Interviewer: The target is a Nudix hydrolase domain-containing protein from Actinomycetota, and the binder is a nanobody. Numbering runs sequentially along each chain, not by an antibody scheme.

Target: MDPEAPEPVRCVGGIVHDADGRLLLVLRANDPGRGQWSLPGGKVEPGETDAEAVSREMSEETGLLVRPGALAGTVVRGPFEIHDYFCTIADGDPRPGDDALAVRWVDAREYASLEQSGALVADLTTALRDWNALPRRL

Starting nanobody: QLQLVESGGGLVQAGGSMRLSCAASGSISTSLDGWHRQAPGKQRELVAAIRNGKIVYDDSVKGRFTISRDNTKNTVYLQMNSLKVEDTAVYYCARLPLDTRPADYYWGQGTQVTVSS

Folding the sequences together gives this model.
């Protein structure tokens, strides 16, 4: 008898670009992606839709009020199943919340530097490329 | 140009303690400071980070390791207690300036920590 695999932890993330094509990234204080730069997001709470979870997490981690849009795709990272949504900003300027060590608008050069130093969560670049969501050059 | 100098590594018996230091030779106004490690055959991983009093530890070191910063000496410390053989790795000091662009990490050369059983 095989031990039953644990159910994956459902998470969401938000993909936000500014007018210049910079991508919003956070330095995670918690799993998934603790100590690495990733999309803002977190666990879906009981009773939440994905859209509700994205909106809540964006506010908590970055202070932004966002309007979640289309699902870009899904990434599995360890026990976490992460559903990432394109978002537009409804209000606010980003600042790190209690659950993030830092928040930053990242252009293509800065993104490449973070990638070269190993500071990004695994498979982030592959996912963003597949979703046509990489930051633009300025 | 910022340079980081690690010190304090070496050989220690399991259960023992060791303190790593990372001194910076240039000025940094606001930064994320951390220690990473790379065990043989593994990728470099975060051990601990500190920013403006906010601290994160990898689960494997919680309760055993303590990161701290002395701003007057521009130095970051990692106190490692109750060391285990699996803590054996090269430990790298890392600092990320947060108020400048580009967002590039500065890395130390690394210092070997070997924990013998």

Where is the site?

Designer: It spans strands bearing Leu27, Trp37, Leu101 and Arg104, helical residues including Glu110 and Leu114, and nearby loops. All structures and binding effects here are computed, not measured.

Interviewer: Binder Lys54 in CDR2 hydrogen-bonds to the backbone of target Gly97 and Ala100, and the backbone of Leu98 in CDR3 bonds to target Arg104. Hypothetically, would K54R+L98Y make binding worse or better?

Designer: Worse, by prediction. No reliable pose emerges, and neither mutation can be singled out.

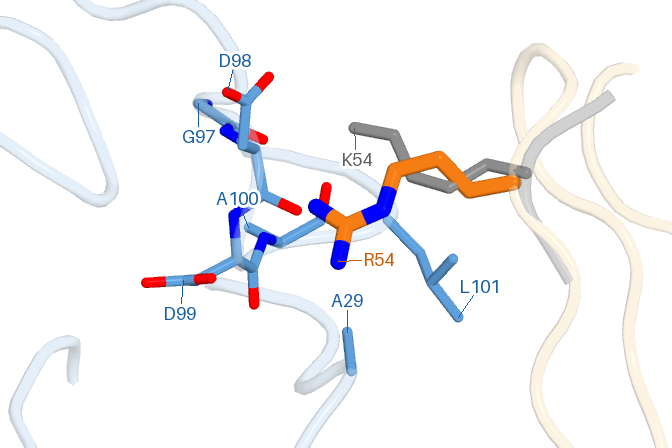
K54R overlaid on the earlier pose, with the old side chain gray, the new orange, and target residues including Gly97 and Ala100 blue. Only one of the repeated predictions is pictured each time, with dashes for its possible hydrogen bonds; the text counts only contacts that most of the models share.

Interviewer: The backbone of binder Tyr57 bonds to target Arg34. Arg101 in CDR3 pairs with target Glu110, bonds to Trp105's backbone and lies near Arg22. Is Y57T+R101S predicted to bind more strongly?

Designer: No, more weakly. Its placement is uncertain. Removing a salt bridge may contribute, but Y57T could matter too.

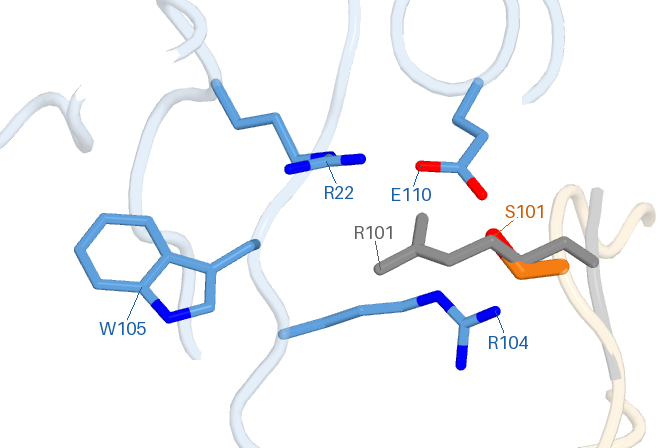
R101S overlaid on the earlier pose, with target Arg22, Trp105 and Glu110.

Interviewer: Asp104 in CDR3 hydrogen-bonds to target Ser113. Does the D104R variant lose affinity?

Designer: Yes, predicted affinity drops. There is no dependable pose to explain why, and the starting design remains the running best.

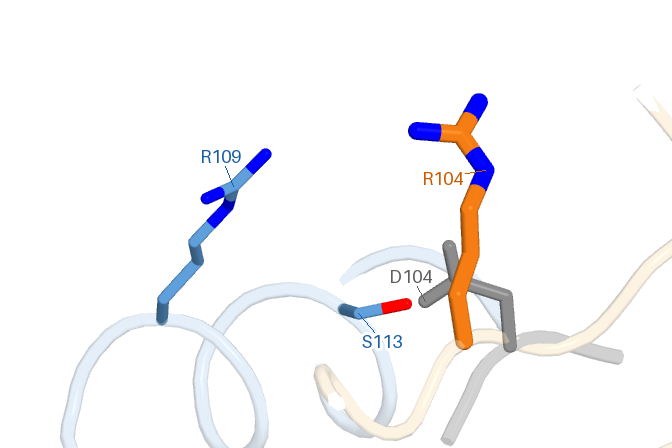
D104R with target Arg109 and Ser113.

Interviewer: Ala103 in CDR3 rests against target Arg104. What is the expected effect of A103L?

Designer: It is expected to enhance binding, and becomes the running best. Leucine keeps that contact, reaches target Trp37, Glu110 and Leu114, and bonds to Glu110 through its backbone. It probably fills a partly hydrophobic space that alanine leaves empty.

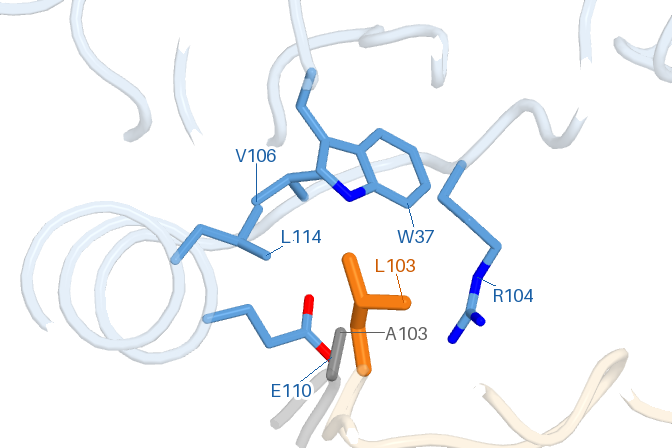
A103L with target Trp37, Arg104, Glu110 and Leu114.

Interviewer: With Leu103 in place, binder Asp104 only grazes target Ser113, and Thr30 in CDR1 has no lasting contact. Would T30D+D104R make binding worse or better?

Designer: Far better, by prediction, and both mutations carry forward. Binder Asp30 has no steady partner, and the new arginine only brushes Ser113. Elsewhere, binder Leu98 and Tyr105 gain packing against target Arg104 and Ser117 respectively, while binder Thr100 loses a backbone bond. These shifts don't readily explain so large a gain. Since D104R alone hurts the starting design, the difference may involve Asp30, Leu103 or both.

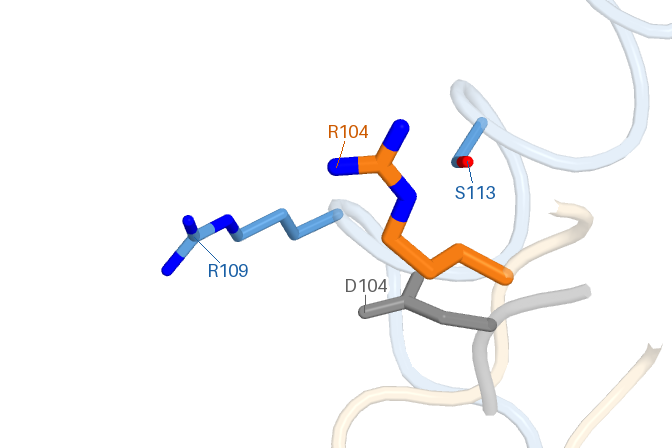
D104R beside target Arg109 and Ser113.

Interviewer: Binder Leu103 sits against target Trp37 and Leu114. Binder Tyr105 hydrogen-bonds to that tryptophan and contacts target Leu114, Ser117 and Ala119. Is L103I+Y105D predicted to bind more strongly?

Designer: No, far more weakly than the running best, with no trustworthy pose. Replacing an aromatic ring with a charge beside hydrophobic residues is plausibly costly, though both mutations may contribute.

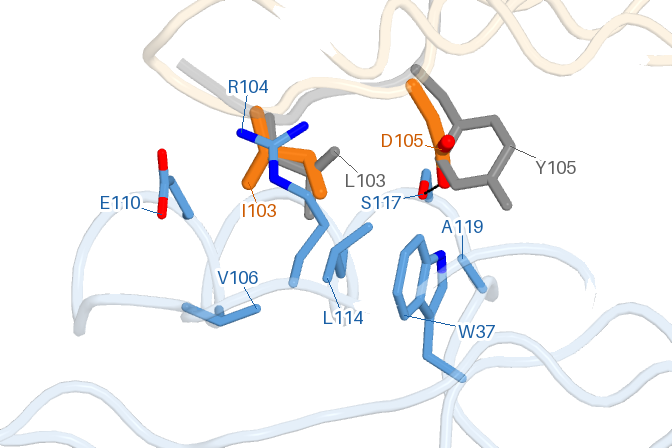
L103I+Y105D with target Trp37, Leu114, Ser117 and Ala119.

Interviewer: Arg51 in CDR2 bonds to the backbone of target Leu101, near target Arg104. Binder Arg101 now forms salt bridges with target Asp107 and Glu110. Does R51L+R101E lose affinity?

Designer: Yes, the predicted loss is large. Leu51 touches target Leu101 without the hydrogen bond, and Glu101 holds no stable contact. The target's acidic pair probably repels glutamate, though this variant doesn't isolate that effect.

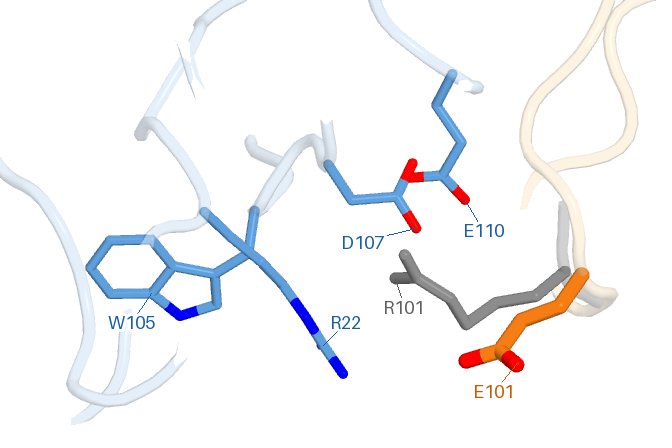
R101E with target Arg22, Asp107 and Glu110.

Interviewer: Leu32 in CDR1 contacts target Leu27. Binder Leu98 lies against target Ala102 and Arg104, with a backbone bond to the latter. What should we expect from L32Q+L98G?

Designer: Greatly diminished binding is expected, despite some new contacts elsewhere. Gln32 only skims target Leu27 and Leu101, and Gly98 hardly reaches target Arg104. Lost hydrophobic packing is a likely cause.

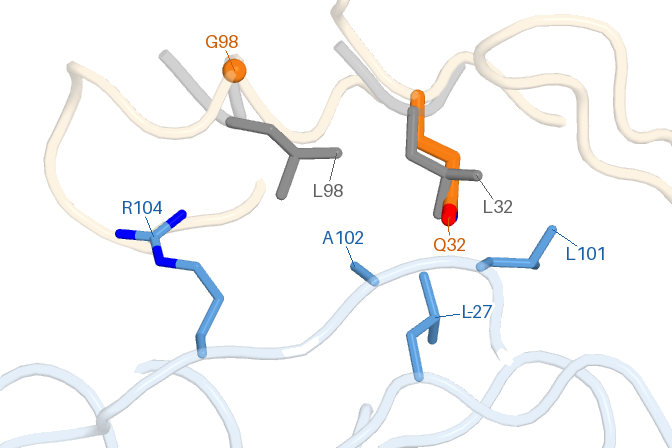
L32Q+L98G with target Leu27, Leu101, Ala102 and Arg104.

Interviewer: Take binder Arg101 alone, paired with target Asp107 and Glu110. Would R101F make binding worse or better?

Designer: Far worse, as modelled. Phenylalanine only grazes Glu110, both salt bridges vanish, and binder Leu98 loses its packing against target Arg104. Bulk apparently cannot replace positive charge here.

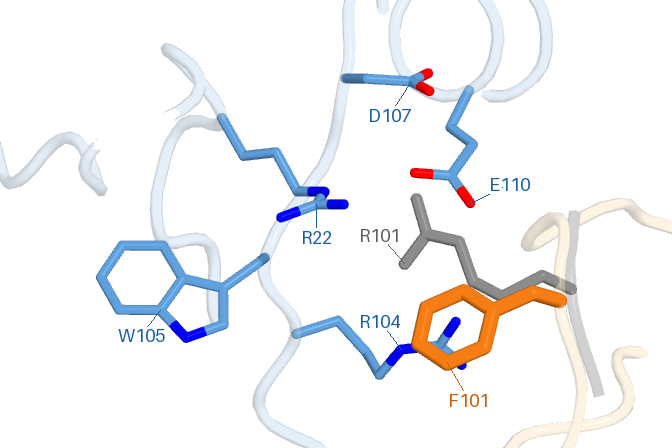
R101F with target Arg104, Asp107 and Glu110.

Interviewer: Binder Leu32 touches target Leu27, and binder Arg51 bonds to target Leu101's backbone. Is L32M+R51I predicted to bind more strongly?

Designer: No, it appears weaker in the prediction. Met32 retains the Leu27 contact, while Ile51 trades the hydrogen bond for packing. Binder Lys54, Val56 and Leu98 also lose contacts. That suggests a loosened CDR2, without clearing methionine.

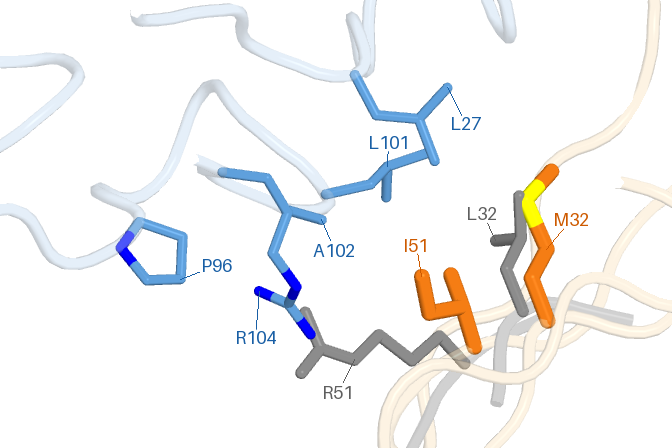
L32M+R51I with target Leu27, Leu101 and Arg104.

Interviewer: Binder Leu103 nestles among target Trp37, Arg104, Glu110 and Leu114. Does L103I alone lose affinity?

Designer: Yes, computed affinity falls. Isoleucine keeps target Arg104 and Glu110 but loses Trp37 and Leu114. It branches closer to the backbone than leucine, so shape seems to matter as well as hydrophobicity.

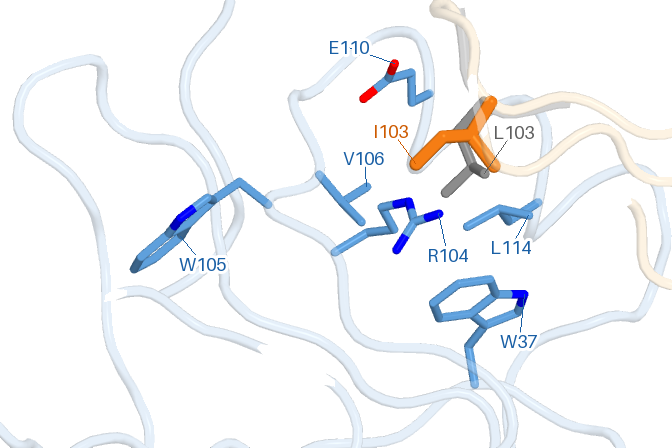
L103I with target Trp37, Arg104, Glu110 and Leu114.

Interviewer: Pro102 in CDR3 makes only glancing contact with target Glu110. What is the expected effect of P102K?

Designer: It is expected to diminish binding sharply. The pose is unresolved, so contacts offer no explanation. A nearby glutamate is evidently no guarantee that lysine helps.

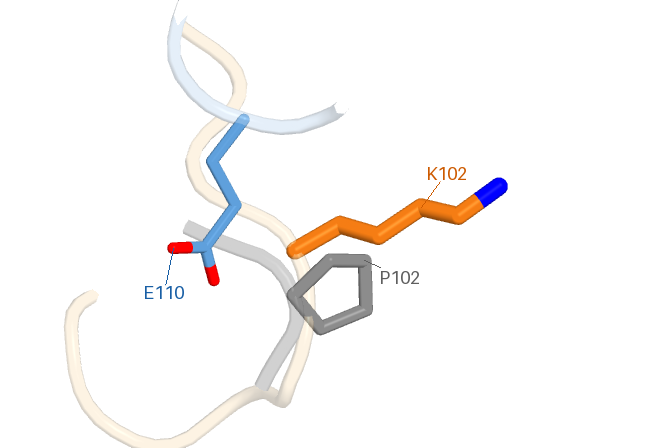
P102K with target Glu110.

Interviewer: Binder Leu32 leans on target Leu27. Would L32Q by itself make binding worse or better?

Designer: Far worse, the prediction says. Glutamine scarcely meets target Leu27 and Leu101, and binder Tyr105 loses its hydrogen bond to target Trp37. A polar amide probably suits this greasy patch poorly.

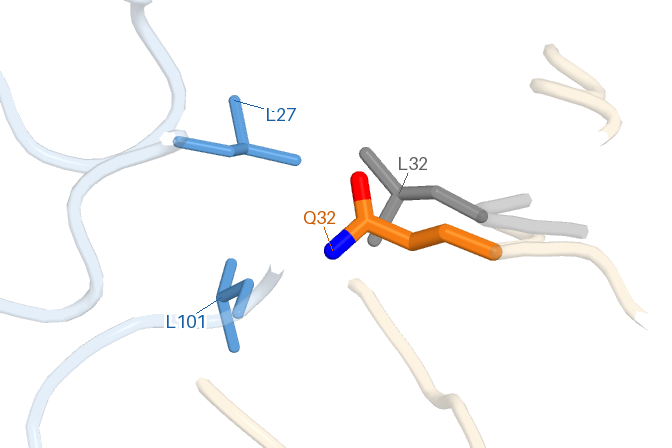
L32Q with target Leu27 and Leu101.

Interviewer: Return to binder Leu103, against target Trp37 and Leu114. Is L103H predicted to bind more strongly?

Designer: No, much more weakly, and it cannot be placed reliably. Histidine's flat, polar ring presumably fits badly where leucine sits.

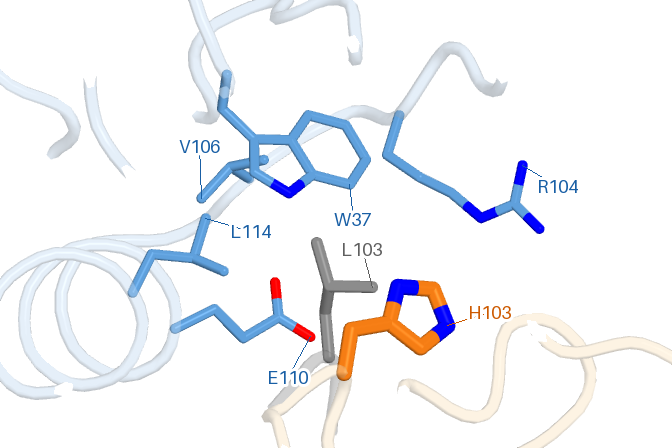
L103H overlaid on the earlier pose, with target Trp37, Glu110 and Leu114.

Interviewer: L32D+R51K changes the binder residues that contact target Leu27 and the backbone of target Leu101. Does this variant lose affinity?

Designer: Yes, a large loss is predicted, with no settled pose. A carboxylate beside Leu27 is probably unfavorable, and lysine may not reproduce arginine's hydrogen bond, but the effects can't be separated.

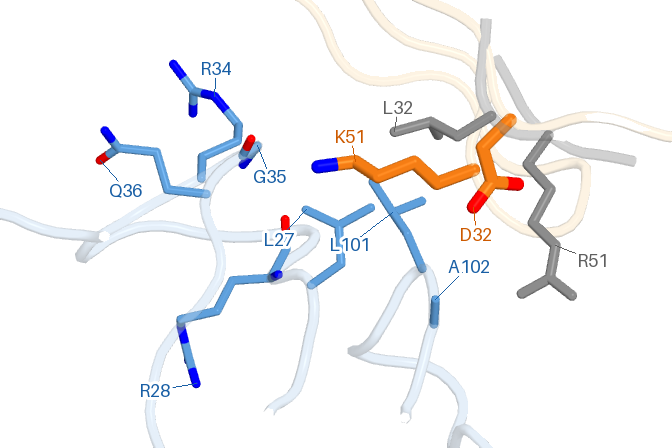
L32D+R51K overlaid on the earlier pose, with target Leu27, Arg34 and Leu101.

Interviewer: With binder Leu32 against target Leu27 and binder Pro102 brushing target Glu110, what is the expected effect of L32I+P102G?

Designer: Essentially none is expected, so the running best stays. Ile32 contacts target Leu27 and Leu101, and Gly102's backbone bonds to Glu110, while binder Leu103's backbone bond moves to target Ser113. Both mutations seem tolerated, although opposing effects could cancel.

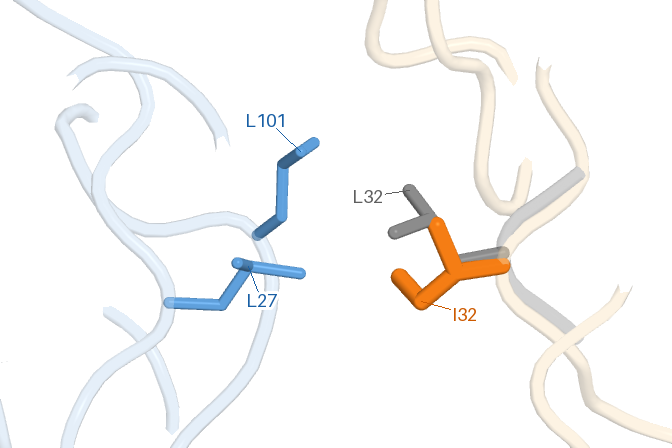
L32I with target Leu27 and Leu101.

Interviewer: Which design is best overall?

Designer: T30D+A103L+D104R, which has a confidently modelled interface and is predicted to bind far better than the start.

Its sequence: QLQLVESGGGLVQAGGSMRLSCAASGSISDSLDGWHRQAPGKQRELVAAIRNGKIVYDDSVKGRFTISRDNTKNTVYLQMNSLKVEDTAVYYCARLPLDTRPLRYYWGQGTQVTVSS

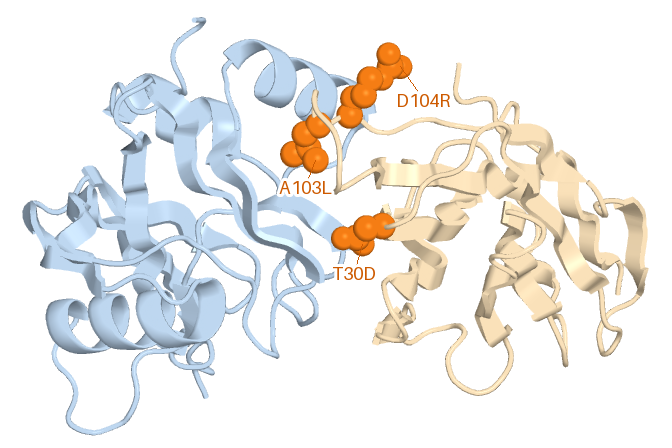
The whole final complex, with the target pale blue, the binder pale orange and the side chains changed by T30D+A103L+D104R as orange spheres.

Interviewer: What does this target want from a binder?

Designer: The predictions most clearly favor three binder features. Position 103 suits leucine, which reaches target Trp37 and Leu114. Position 101 suits arginine, facing target Asp107 and Glu110. Position 32 suits an aliphatic side chain against target Leu27.

They also favor keeping binder Arg51 and Lys54 for hydrogen bonds to the target's backbone, and Leu98 and Tyr105 for packing, though those are only ever changed alongside another mutation. Binder Asp30 and Arg104 are favored as a pair alongside Leu103, for unclear reasons.

The changes to avoid, by these predictions, are polar or charged residues at binder position 32, loss of the positive charge at 101, lysine at 102, and a smaller, differently branched or polar side chain at 103.